Scientist: The binder covers a helix and neighboring loops on the surface of a Bacteroidota response regulator. The target is MKPQIIKEFSILLVEDDSVANYLATHKLNHLGIENVSCVENGLDALTYIENNTCPDIIFLDINMPIMDGFEFLAEKEANNMCPDSKVVIVTSSLRPCDREKSNEFTSVVDFLEKPLSYPKIEDILLKISLNRVA

The starting design, a 93-residue minibinder, is SPIKILKQMIKQVKRSLKYVEENLGNEDLIEFLKFVIEFFEIELKMMEKLADKAGDGDGEEAKELISDIMEVAMDRYEEEVEKLAKAKRKFNQ

Colleague: Its first and third helices meet target V19, Y22 and L23, the polar residues around them, and a loop carrying P115. Every structure and binding outcome here is computed, not measured.

Scientist: Each trial modifies the template, the best design so far. The first combines I5Q and Y77L. Binder I5 rests against target Y22, and binder Y77 against target V19 and L23. What happens?

Colleague: Predicted binding is greatly reduced, and the binder cannot be placed reliably. A polar glutamine and a smaller leucine probably cover this hydrophobic patch less well.

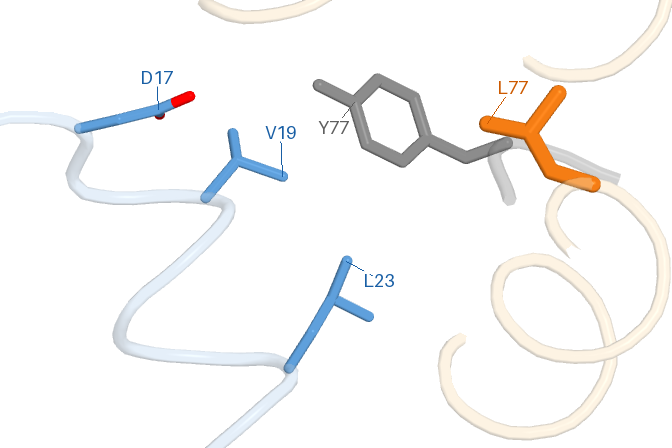
Y77L, overlaid on the earlier pose, near target D17, V19 and L23, with the old side chain gray, the new one orange and target residues blue. Each close-up shows one of several predicted models, with close polar atoms joined by dashes; the text goes by what most predictions agree on, which may be fewer bonds.

Scientist: And I5V with Q12F? Binder Q12 hydrogen-bonds to target D17 and touches V19.

Colleague: Again predicted binding is greatly reduced, with no dependable pose. Phenylalanine cannot supply that hydrogen bond, and valine may fall short of target Y22.

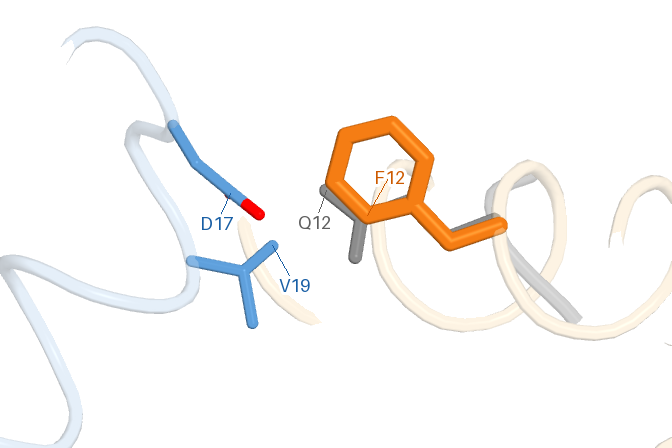
Q12F near target D17 and V19.

Scientist: What about I5F, facing target Y22, with E82S, where the glutamate lies against target P115?

Colleague: Predicted binding is sharply reduced and the placement is uncertain. Position 5 may need isoleucine's shape, though each replacement has come with another substitution.

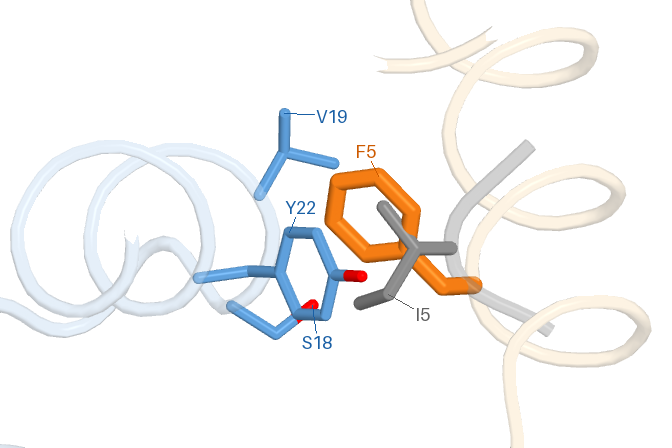
I5F, overlaid on the earlier pose, near target S18, V19 and Y22.

Scientist: Next are M74K and A85L. Binder M74 nestles among target Y22, L23 and H26, while A85 grazes target E113.

Colleague: The pair leaves predicted binding much reduced, without a trustworthy pose. Burying lysine's charge is probably costly, and leucine may suit the acidic neighbor poorly.

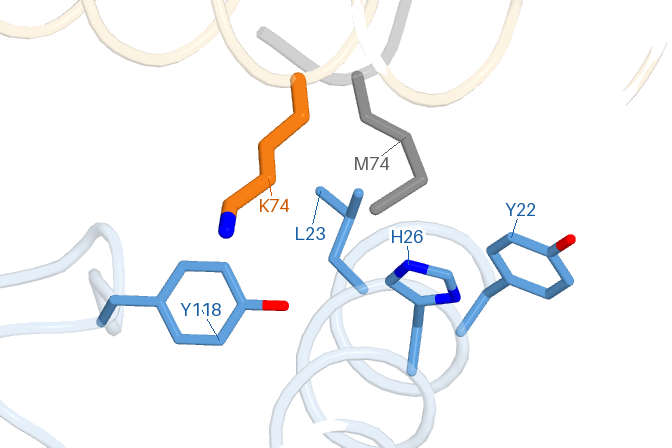
M74K, overlaid on the earlier pose, near target Y22, L23, H26 and Y118.

Scientist: How about E78I and V81A? Binder E78 forms a salt bridge with target K27, and V81 leans on target P115.

Colleague: Predicted binding is greatly reduced, and no clear arrangement emerges. Isoleucine cannot pair with the lysine's charge, and alanine offers the proline less surface; either could matter.

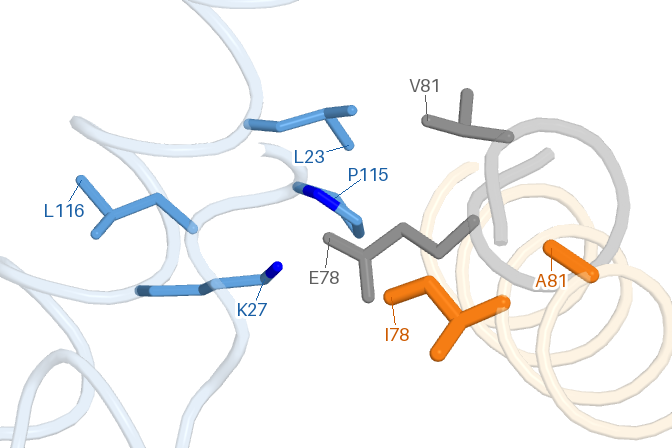
E78I and V81A, overlaid on the earlier pose, near target L23, K27, P115 and L116.

Scientist: Take E78D and A85N, at the positions facing target K27 and E113.

Colleague: Predicted binding is improved, and this becomes the template. D78 keeps the salt bridge and also touches target P115, while N85 hydrogen-bonds to the backbone of target K114. Elsewhere, binder Q8 and E71 gain hydrogen bonds to target S18 and Y118 respectively, and M74 reaches target K27. The shorter acid and new amide plausibly seat the helix better against the loop, but their contributions cannot be separated.

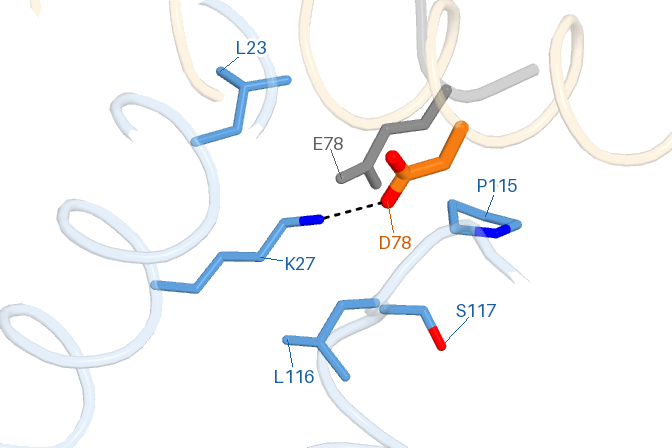
E78D near target L23, K27, P115, L116 and S117.

Scientist: From there, D78Q and E82Q? Both old residues touch target P115, and D78 pairs with target K27.

Colleague: Predicted binding is heavily reduced, with the pose unresolved. Both substitutions remove negative charge, and losing the salt bridge is a likely cause.

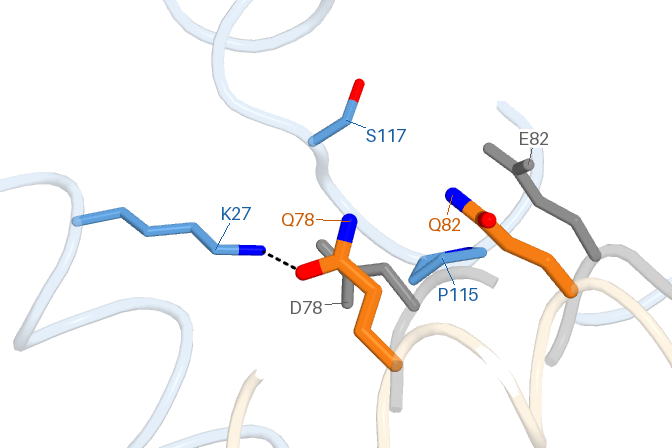
D78Q and E82Q near target K27, P115 and S117.

Scientist: What of E71Q and Y77M? Binder E71 hydrogen-bonds to target H26 and Y118, and Y77 covers target V19 and L23.

Colleague: Here too predicted binding is greatly reduced, and the placement is unreliable. Glutamine may be a weaker hydrogen-bond acceptor than glutamate, and methionine lacks tyrosine's broad ring.

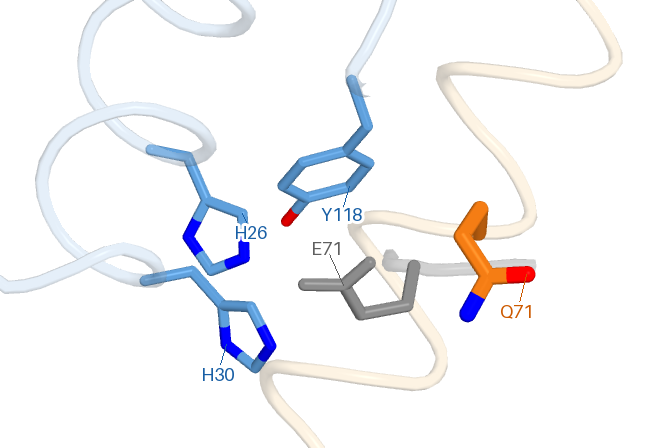
E71Q near target H26, H30 and Y118.

Scientist: Then Y77F and V81P? The tyrosine meets target V19 and L23, and the valine now touches target K114 and P115.

Colleague: Predicted binding is severely reduced, with no convincing pose. Proline probably disrupts the third helix, so this says little about tyrosine's hydroxyl.

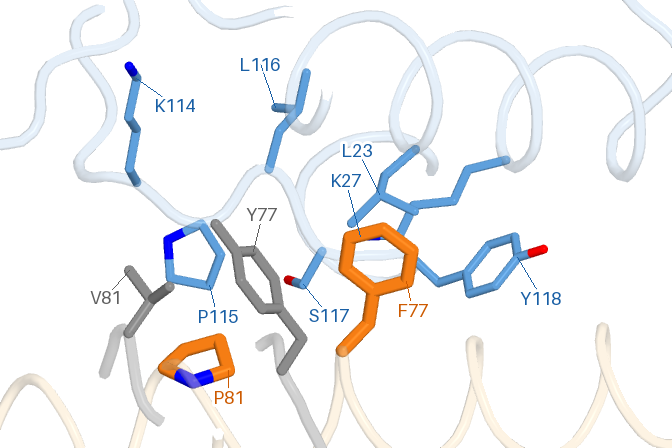
Y77F and V81P, overlaid on the earlier pose, near target L23, K27, K114, P115 and Y118.

Scientist: Consider Q8G and E71L. Binder Q8 hydrogen-bonds to target S18, and E71 to target H26 and Y118.

Colleague: Predicted binding is greatly reduced. G8 only brushes target V19, L71 scarcely reaches target H26, and binder Q12 loses its contact with V19. The missing hydrogen bonds likely matter, and glycine may loosen the first helix.

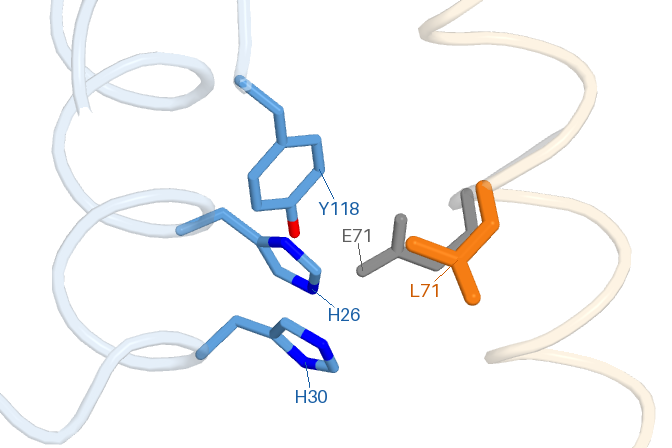
E71L near target H26, H30 and Y118.

Scientist: What about Q12N and E82T? The glutamine bonds to target D17 and touches V19; the glutamate contacts target P115.

Colleague: This time predicted binding is improved, giving a new template. N12 keeps the D17 hydrogen bond but leaves V19, and T82 just skims P115. Binder Q8 trades its bond with target S18 for contact with V19, M74 shifts from target K27 toward Y22, and E71 loses target Y118. A shorter amide may let the helices settle differently, though the contacts don't clearly explain the gain.

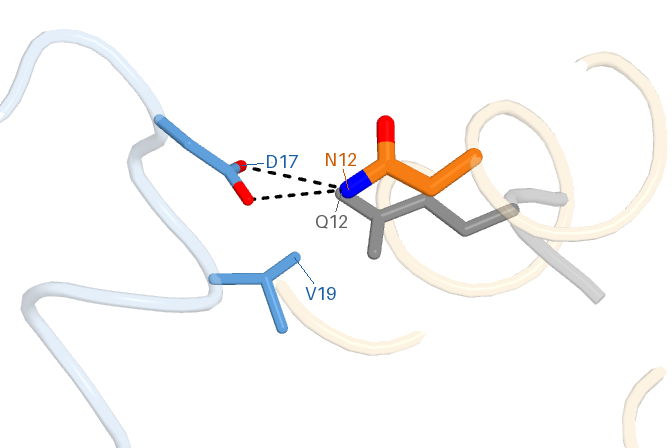
Q12N near target D17 and V19.

Scientist: Next come L65Q and D75P, in the third helix. Neither old residue consistently touches the target.

Colleague: Predicted binding is reduced. The new residues make no steady contact either, but binder N12 loses its bond to target D17, and M74 moves from target Y22 toward K27. Proline may distort the helix beside M74, or glutamine may weaken the binder's own packing.

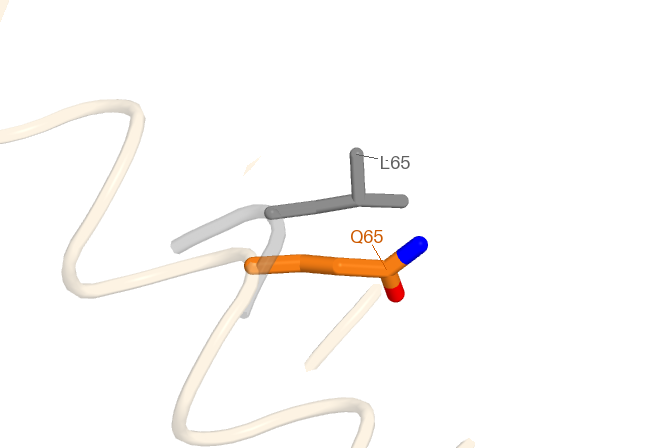
L65Q, with no target residue close enough to draw.

Scientist: And E61A with S67D, also in that helix and without steady target contacts?

Colleague: Predicted binding is essentially unchanged, so the template stays. Both new residues remain off the interface, which probably explains the tolerance.

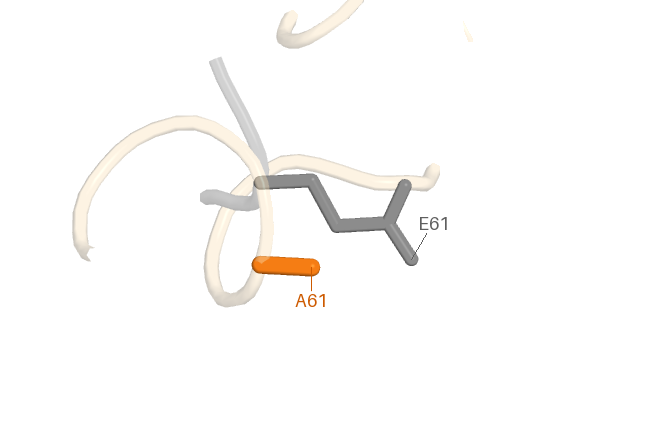
E61A, with no target residue close enough to draw.

Scientist: How about L6M and L50I, in the first and second helices? Neither leucine has a lasting target contact.

Colleague: With these, predicted binding is reduced. Neither replacement engages the target, yet binder M74 loses contact with target Y22. Altered packing within the binder could be shifting its binding face.

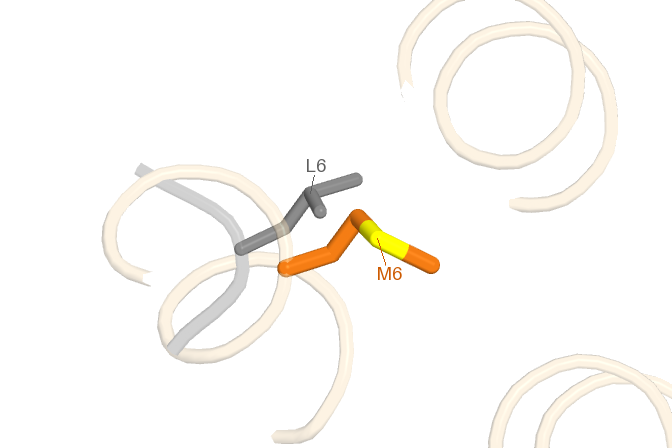
L6M, with no target residue close enough to draw.

Scientist: What about Q8D and R76V? Binder Q8 rests on target V19, while R76 has no steady target partner.

Colleague: Predicted binding is about unchanged, and neither is kept. D8 hydrogen-bonds to target S18 instead, and V76 stays off the interface. One contact seems to compensate for the other.

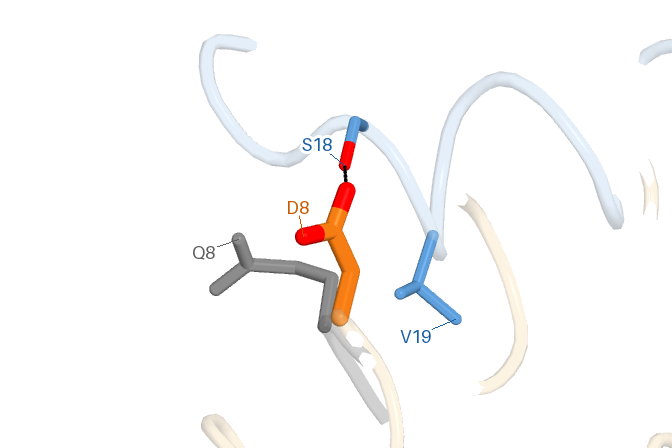
Q8D near target S18 and V19.

Scientist: And Q8D, again replacing the glutamine against target V19, with I66L, where isoleucine makes no regular target contact?

Colleague: Once more predicted binding is effectively unchanged, and the template stands. D8 bonds to target S18, and L66 stays clear, suggesting that position 8 accepts either polar residue.

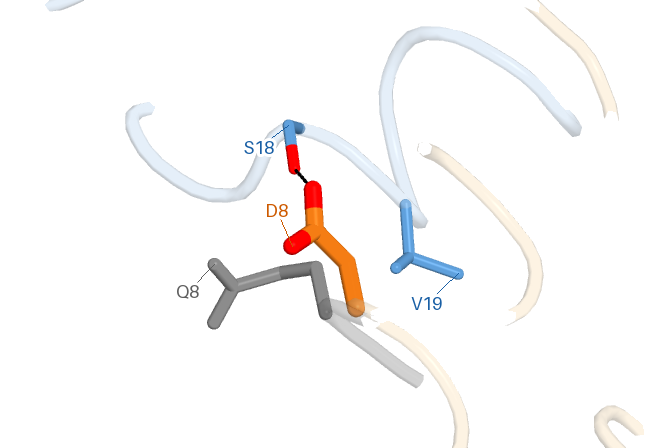
Q8D near target S18 and V19.

Scientist: Now Y77I and D78Y? Binder Y77 lies over target V19 and L23, and D78 pairs with target K27 beside P115.

Colleague: Predicted binding is greatly reduced, and the binder has no well-defined position. Losing both the ring over the hydrophobic patch and the charge facing the lysine is the likely reason.

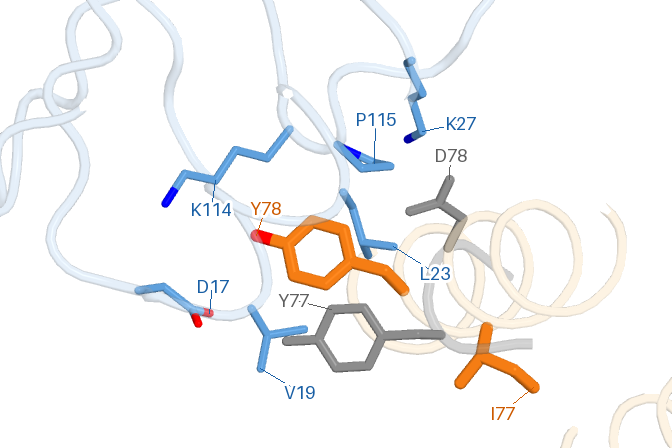
Y77I and D78Y near target D17, V19, L23, K27, K114 and P115.

Scientist: Which design is best overall?

Colleague: The one carrying Q12N, E78D, E82T and A85N. Its predicted binding is greatly improved over the start, and its interface is modelled with confidence. Its sequence is SPIKILKQMIKNVKRSLKYVEENLGNEDLIEFLKFVIEFFEIELKMMEKLADKAGDGDGEEAKELISDIMEVAMDRYDEEVTKLNKAKRKFNQ

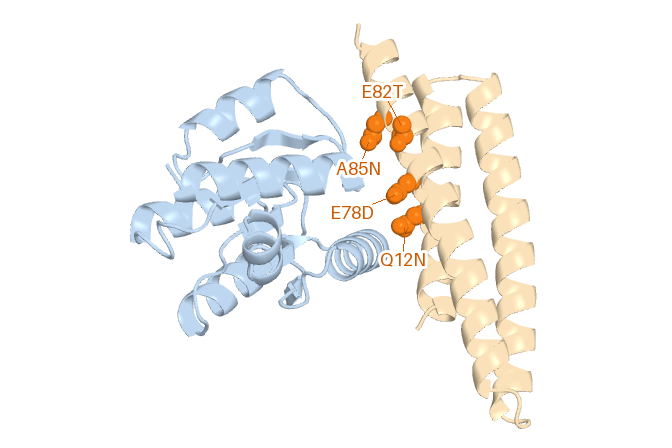
The final complex, with the target pale blue, the binder pale orange and side chains that differ from the start as orange spheres.

Scientist: So what does this target want from a binder?

Colleague: The predictions favor hydrophobic cover for target V19, Y22 and L23, supplied by binder I5, M9, M70, M74 and Y77, with V81 against target K114 and P115. Around that, they favor polar partners: binder N12 for target D17, E71 for H26, D78 for K27, N85 for the K114 backbone, and R89 for E113. Binder position 8 accepts glutamine or aspartate, and threonine at 82 belongs to an improved pair.

Since substitutions come in pairs, individual effects remain inferences. Still, the predictions argue against replacing I5 or Y77, putting a charge at 74, removing the acids at 71 or 78, introducing proline or glycine into the contacting helices, or disturbing the leucines that may support the binder's fold.